The nanobody covered a patch on YqgF, a pre-16S rRNA-processing nuclease from an Armatimonadota bacterium, made up of a β-strand, the helix beside it and the region near the C-terminus. All the structures were computed, and each change in binding described here was a prediction, never a measurement.

Target sequence: MKTPATALAIDPGNAKCGLAVVERDGKKVRLLHGEIVNTETLRQRLEELAQDFEFDQVILGNGTTFRAVHEIVLEALPGKAIIVVDERDTSILARERYWEYHPRRGWRRLLPSSLQVPPEPVDHYVALILAERALLPD

Starting nanobody: EVQLVESGGGLVQPGGSLRLSCTASGMIRGLREMGWYRQAPGNQRELAATIKSNGATDYADSVKGRFTISRDKNTVYLQMNSLKPEDTAVYYCHLILPKKGGIEVYYWGQGTQVTVSS

Numbering runs sequentially along each chain, with no antibody scheme. In the starting model, the binder's CDR3 lay along the target strand, with backbone hydrogen bonds from E104 to target V84 and from Y106 to target I82. Binder I103, V105 and Y107 rested against target V85, I83 and A81, respectively. The Y106 ring met target F66, H70, I82 and V84, while K99 hydrogen-bonded to the backbone of target A134. From the framework, Q44 touched target E71, R45 touched L74, and W108 touched H70 and L74.

Each trial made substitutions in the binder and was compared with the parent sequence, meaning the best design up to that point.

Trial 1 was I103Y/Y107K, and the predicted effect on affinity was strongly detrimental. I103 and Y107 had made nonpolar contacts with target V85 and A81, but the variant could not be placed reliably. A bulkier ring at one site or a charge at the other could have been responsible.

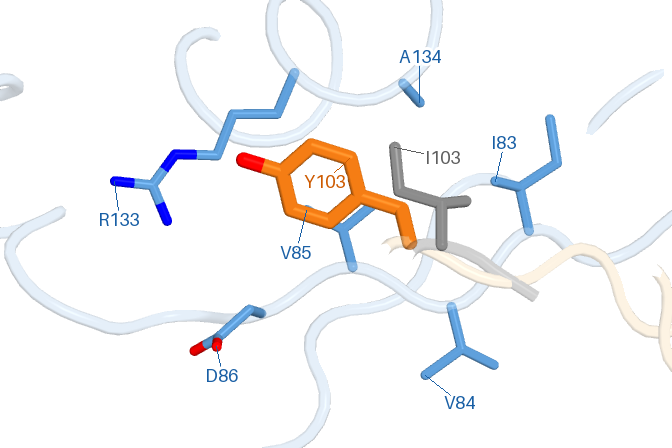
I103Y near target I83, V85 and R133, with the old side chain in gray, the new one in orange and target residues in blue. In every panel, a dashed line is a polar contact in that particular model; the text goes by what most predictions agree on, which may be fewer bonds.

In trial 2, the sequence containing K99W/E104P was predicted to bind much more loosely. No dependable model remained of the bonds from K99 to target A134 and from E104 to target V84. Proline has no backbone NH and suits strand pairing poorly, although the large tryptophan may also have contributed.

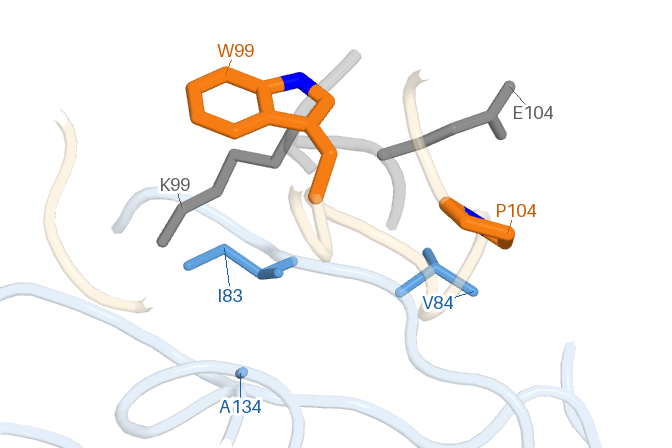
K99W/E104P beside target I83, V84 and A134.

Trial 3 was I103V/E104Y, and the computed guess was that it left binding about unchanged. V103 still met target V85, and Y104 kept the backbone bond to V84. Binder K100 gained hydrogen bonds to the backbone of target R133 and L136, and G102 paired with target D86. Meanwhile, binder residues 105 to 107 lost their packing against the strand, so gains and losses may have cancelled. The parent sequence stayed.

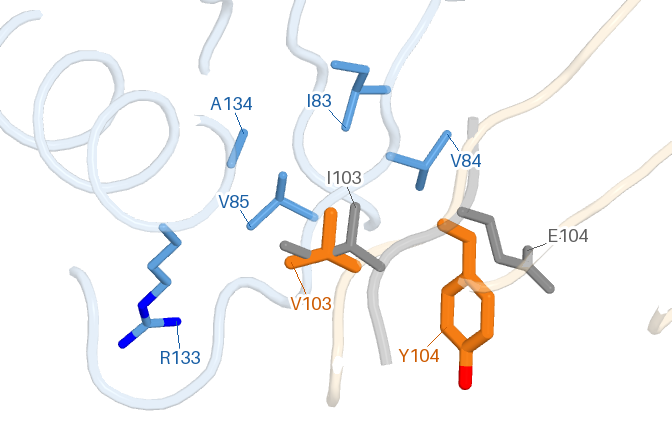
I103V/E104Y with target I83, V84, V85, R133 and A134.

For Y106H/Y107P in trial 4, the expected effect on affinity was very unfavorable. The tyrosines had covered target F66, H70, A81, I82 and V84, and their replacements gave no trustworthy complex. A proline next to the backbone pairing with target I82 was a plausible cause, but it was not tested alone.

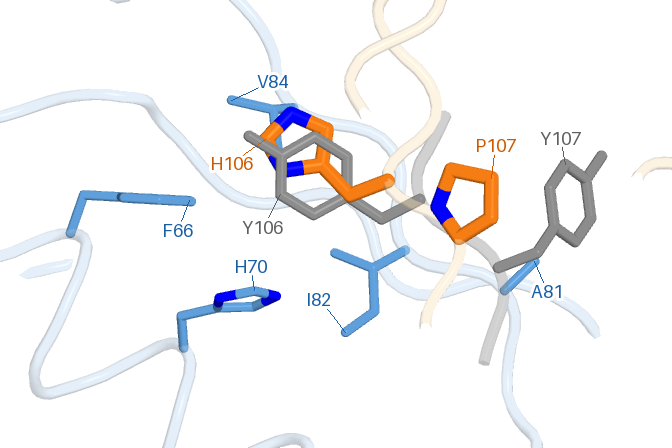
Y106H/Y107P near target F66, H70, A81, I82 and V84.

Trial 5 introduced V105W, and this sequence was modelled as binding far more loosely. Valine had sat against target I83, whereas the tryptophan variant found no convincing position. The indole was probably too large for a site so close to the paired backbones.

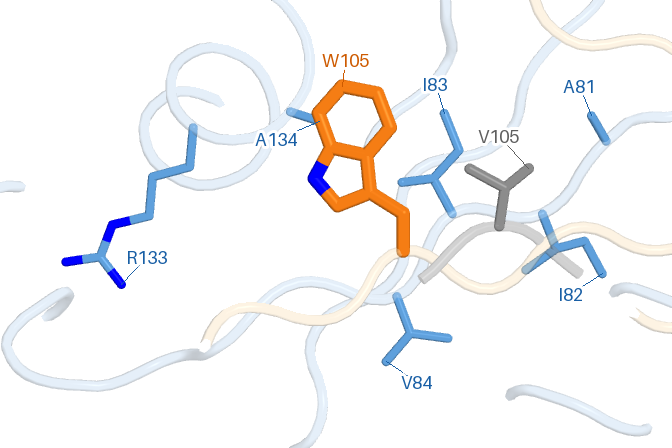
V105W beside target A81 to V84, R133 and A134.

Trial 6 took I103Y alone, and the prediction was that it weakened binding. The isoleucine's contact with target V85 gave way to an uncertain arrangement, suggesting that a large ring fitted poorly there. The penalty was smaller than in trial 1, so Y107K had probably added to that loss.

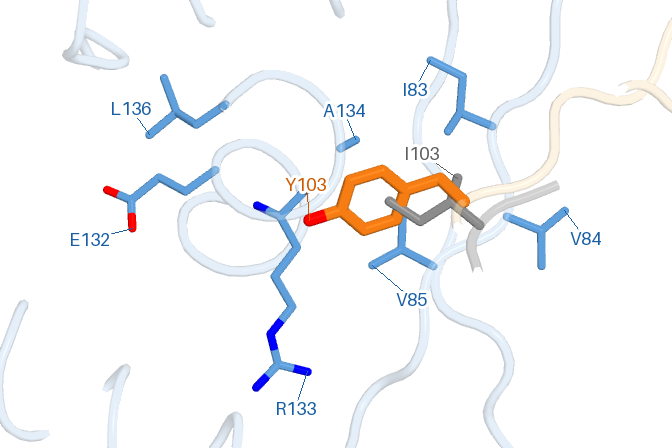
I103Y, laid onto the parent's pose, near target I83, V85, R133 and A134.

Trial 7 was E104Y alone, with a detrimental predicted effect on affinity. E104 had paired with target V84 through its backbone, which tyrosine could also do in principle, yet no reliable complex emerged. The contacts did not explain why. Since the same tyrosine was tolerated alongside I103V, its effect appeared to depend on its neighbor.

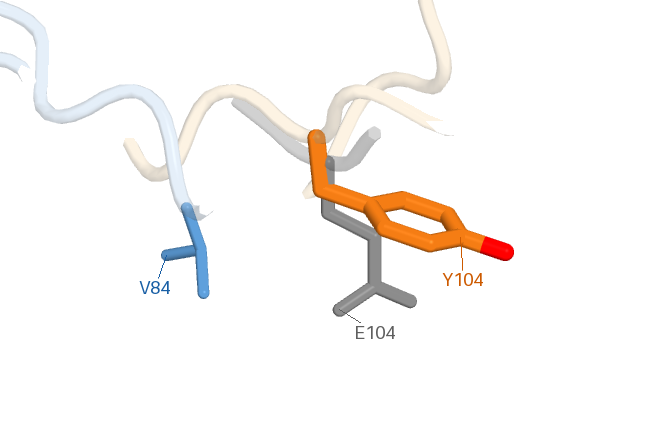
E104Y, laid onto the parent's pose, next to target V84.

In trial 8, the sequence containing R32L/V105I was predicted to bind more tightly, and it became the parent sequence. Position 32, in CDR1, made no lasting target contact as either residue. I105 kept the contact with target I83, while binder Y106 lost its packing against I82. Isoleucine retains valine's strand-friendly β-branching and adds one carbon, which may have improved the fit, but the credit could not be divided between the two substitutions.

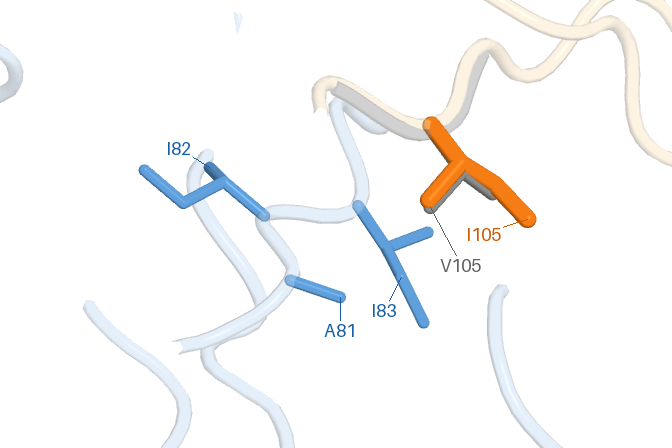
V105I against target A81, I82 and I83.

Trial 9 was E104M/Y107D, and the modelled verdict was that it greatly weakened binding. The parent's backbone bond to target V84 and ring contact with A81 were replaced by an unresolved interface. Aspartate would be a poor partner for an alanine methyl group, though the methionine could have mattered too.

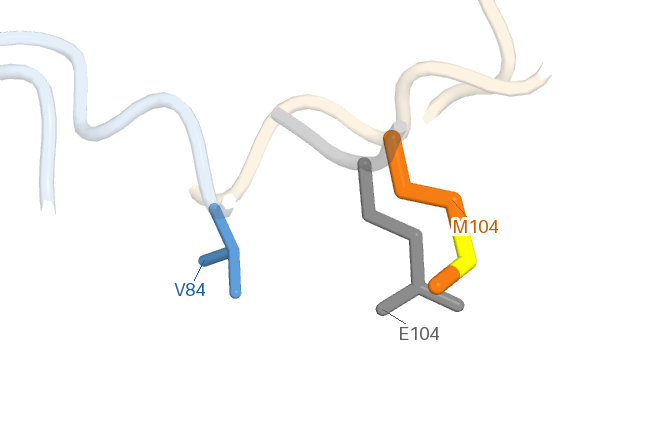
E104M, laid onto the parent's pose, beside target V84.

For G101K/Y107W in trial 10, essentially no effect on affinity was expected. G101 had only grazed target D138, and lysine formed no lasting contact despite its opposite charge. W107 rested on target A81 as tyrosine had, and binder I103 gained a contact with target R133. Another aromatic ring thus seemed acceptable at 107, but neither substitution was carried forward.

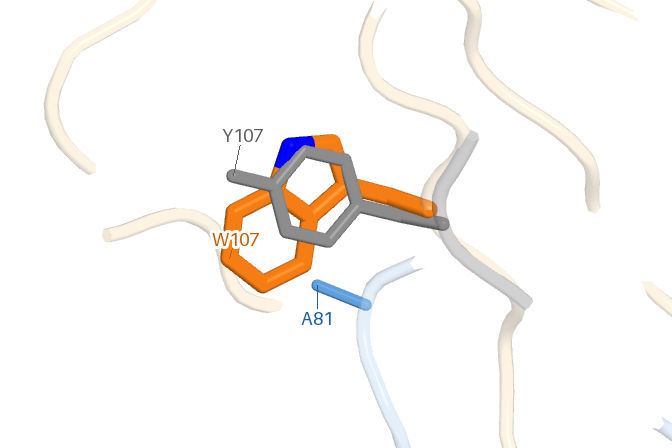
Y107W next to target A81.

In trial 11, the sequence containing K99R/E104F was computed to bind much more loosely. In the parent, K99 only brushed target I83 and A134, while E104 paired with V84. The variant had no credible placement. The aromatic at 104 recalled trial 7, although a bulkier charged group near target I83 might also have hurt.

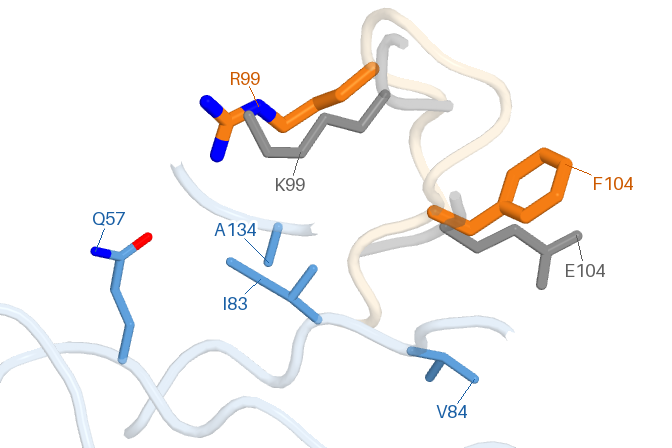
K99R/E104F, laid onto the parent's pose, with target Q57, I83, V84 and A134.

Trial 12 was K99L, and the prediction was that it strengthened binding. Where lysine had made only glancing contact, leucine settled against target I83, and binder K100 gained a contact with target A134. A medium-sized nonpolar side chain probably suited the isoleucine surface better than a flexible charged one. K99L joined the parent sequence.

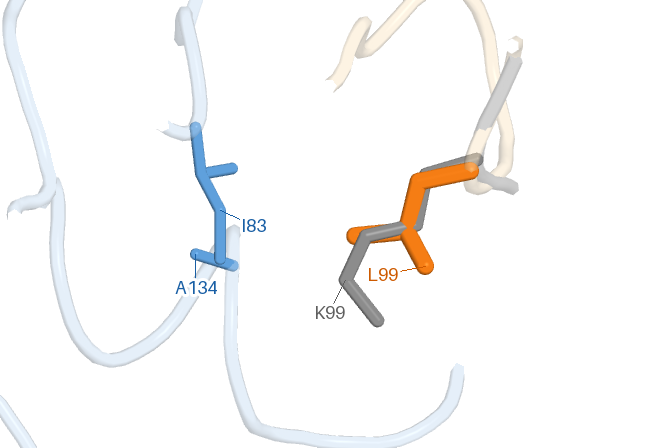
K99L beside target I83 and A134.

Trial 13 combined Y106R/Y107N, and the predicted effect on affinity was severely detrimental. The parent's rings had met target F66, H70, V84 and A81, whereas the variant could not be positioned with confidence. Putting a charged and a polar residue on this largely nonpolar surface may have been costly, but their shares were unknown.

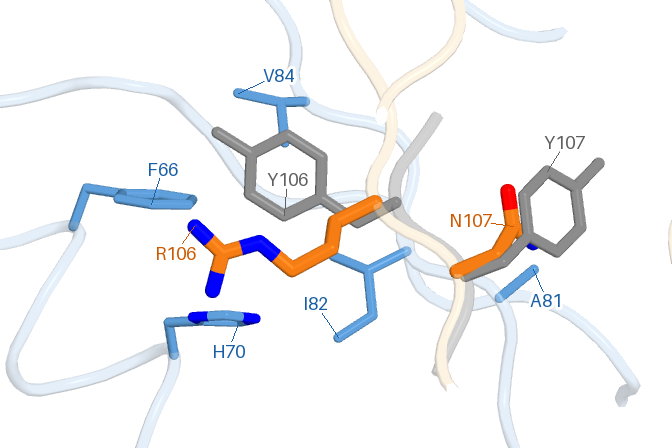
Y106R/Y107N, laid onto the parent's pose, near target F66, H70, A81, I82 and V84.

In trial 14, the sequence containing P98L was expected to bind more loosely. Neither residue at 98 held a steady contact with the target. However, binder K100 lost its contact with target A134 and the hydrogen bonds it had in the parent to the backbone of R133 and L136. The rigid proline probably shaped CDR3 so that K100 could reach them.

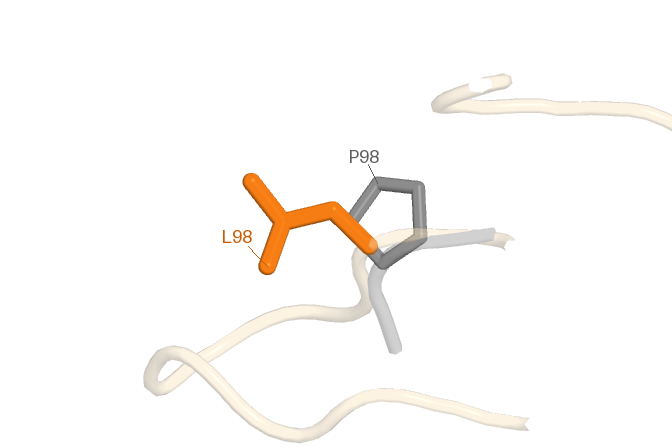
P98L, with no target residue close enough to be drawn.

Trial 15 was G101P/Y106N, and the computed guess was that it strengthened binding. N106 gave up the ring's contacts with target F66, H70 and V84. It kept the backbone pairing with I82, added another hydrogen bond to that residue's backbone and lay against it. P101 lacked glycine's slight touch on target D138, but binder K100 gained a salt bridge there. Binder E104 lost its bond to target V84, and W108 lost contact with H70.

Proline may have steadied the loop while the asparagine amide secured the strand edge, though neither was tested alone. Both entered the parent sequence.

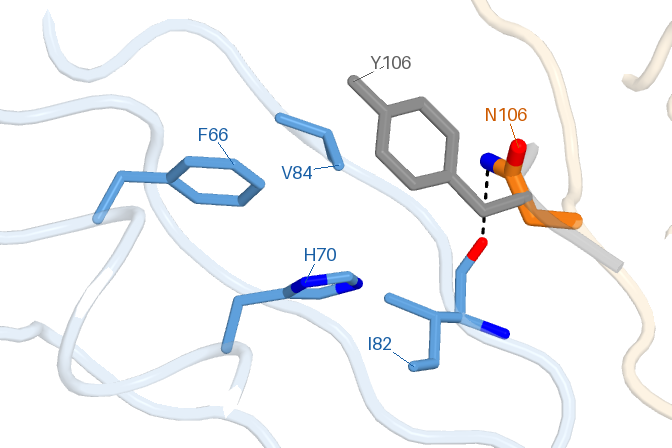
Y106N with target F66, H70, I82 and V84.

For E104G/Y107M in trial 16, the modelled effect on affinity was strongly detrimental. G104 restored the backbone bond to target V84, but M107 did not hold the tyrosine's contact with A81, and the binder shifted. Framework Y37 now met target H70 and L74, while binder R45, L99 and I105 lost their contacts with L74, I83 and A81, respectively. The regained bond apparently could not make up for the lost nonpolar packing.

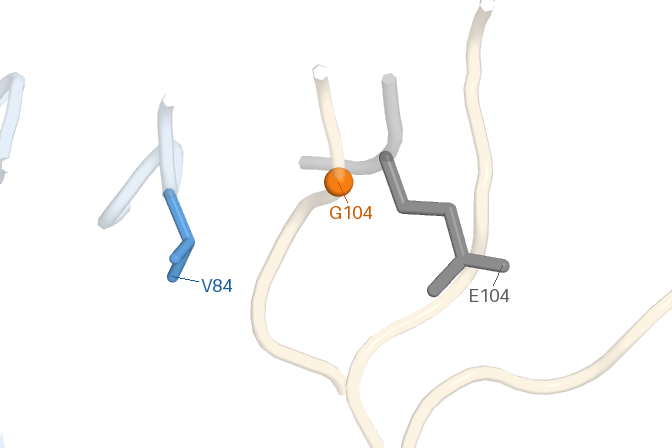
E104G next to target V84.

In trial 17, the sequence containing I103L/Y107R was predicted to bind far more loosely. I103 had only skimmed target I83, V84, R133 and A134, while Y107 rested on A81. The variant yielded no dependable complex. Losing the ring at 107 fitted the earlier pattern, although a contribution from leucine could not be excluded.

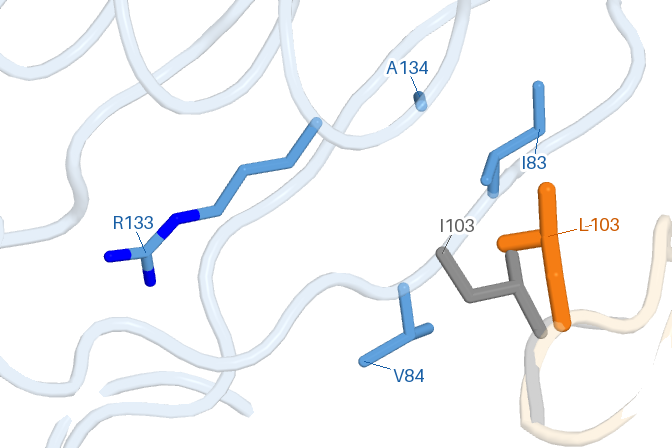
I103L, laid onto the parent's pose, near target I83, V84, R133 and A134.

The best design overall came from trial 15 and carried R32L/K99L/G101P/V105I/Y106N. It was predicted to bind far better than the start, with moderate confidence in the interface. Binder E1 lay near target D56, an untested pairing of like charges.

Final nanobody: EVQLVESGGGLVQPGGSLRLSCTASGMIRGLLEMGWYRQAPGNQRELAATIKSNGATDYADSVKGRFTISRDKNTVYLQMNSLKPEDTAVYYCHLILPLKPGIEINYWGQGTQVTVSS

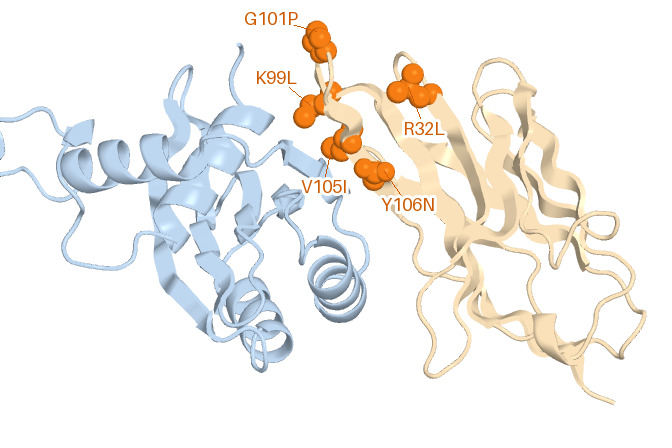
The final complex, with the target in pale blue, the binder in pale orange and side chains that differ from the start as orange spheres.

For this target, the predictions favored a CDR3 paired with the backbone of target I82 and flanked by nonpolar contacts. That meant medium-sized aliphatic residues at binder positions 99 and 105 to cover target I83 and A81, and an aromatic at 107 against A81. Position 106 did not require a ring, since a hydrogen-bonding asparagine served well alongside P101. Binder K100 reached the backbone of target R133 and L136 and the charge of D138, apparently supported by P98. Framework Q44, R45 and W108 covered target E71 and L74 on the helix.

The predictions argued against tryptophan at 105, tyrosine introduced alone at 103 or 104, and leucine in place of P98. Every variant without an aromatic at 107 also fared much worse, though each carried a second substitution.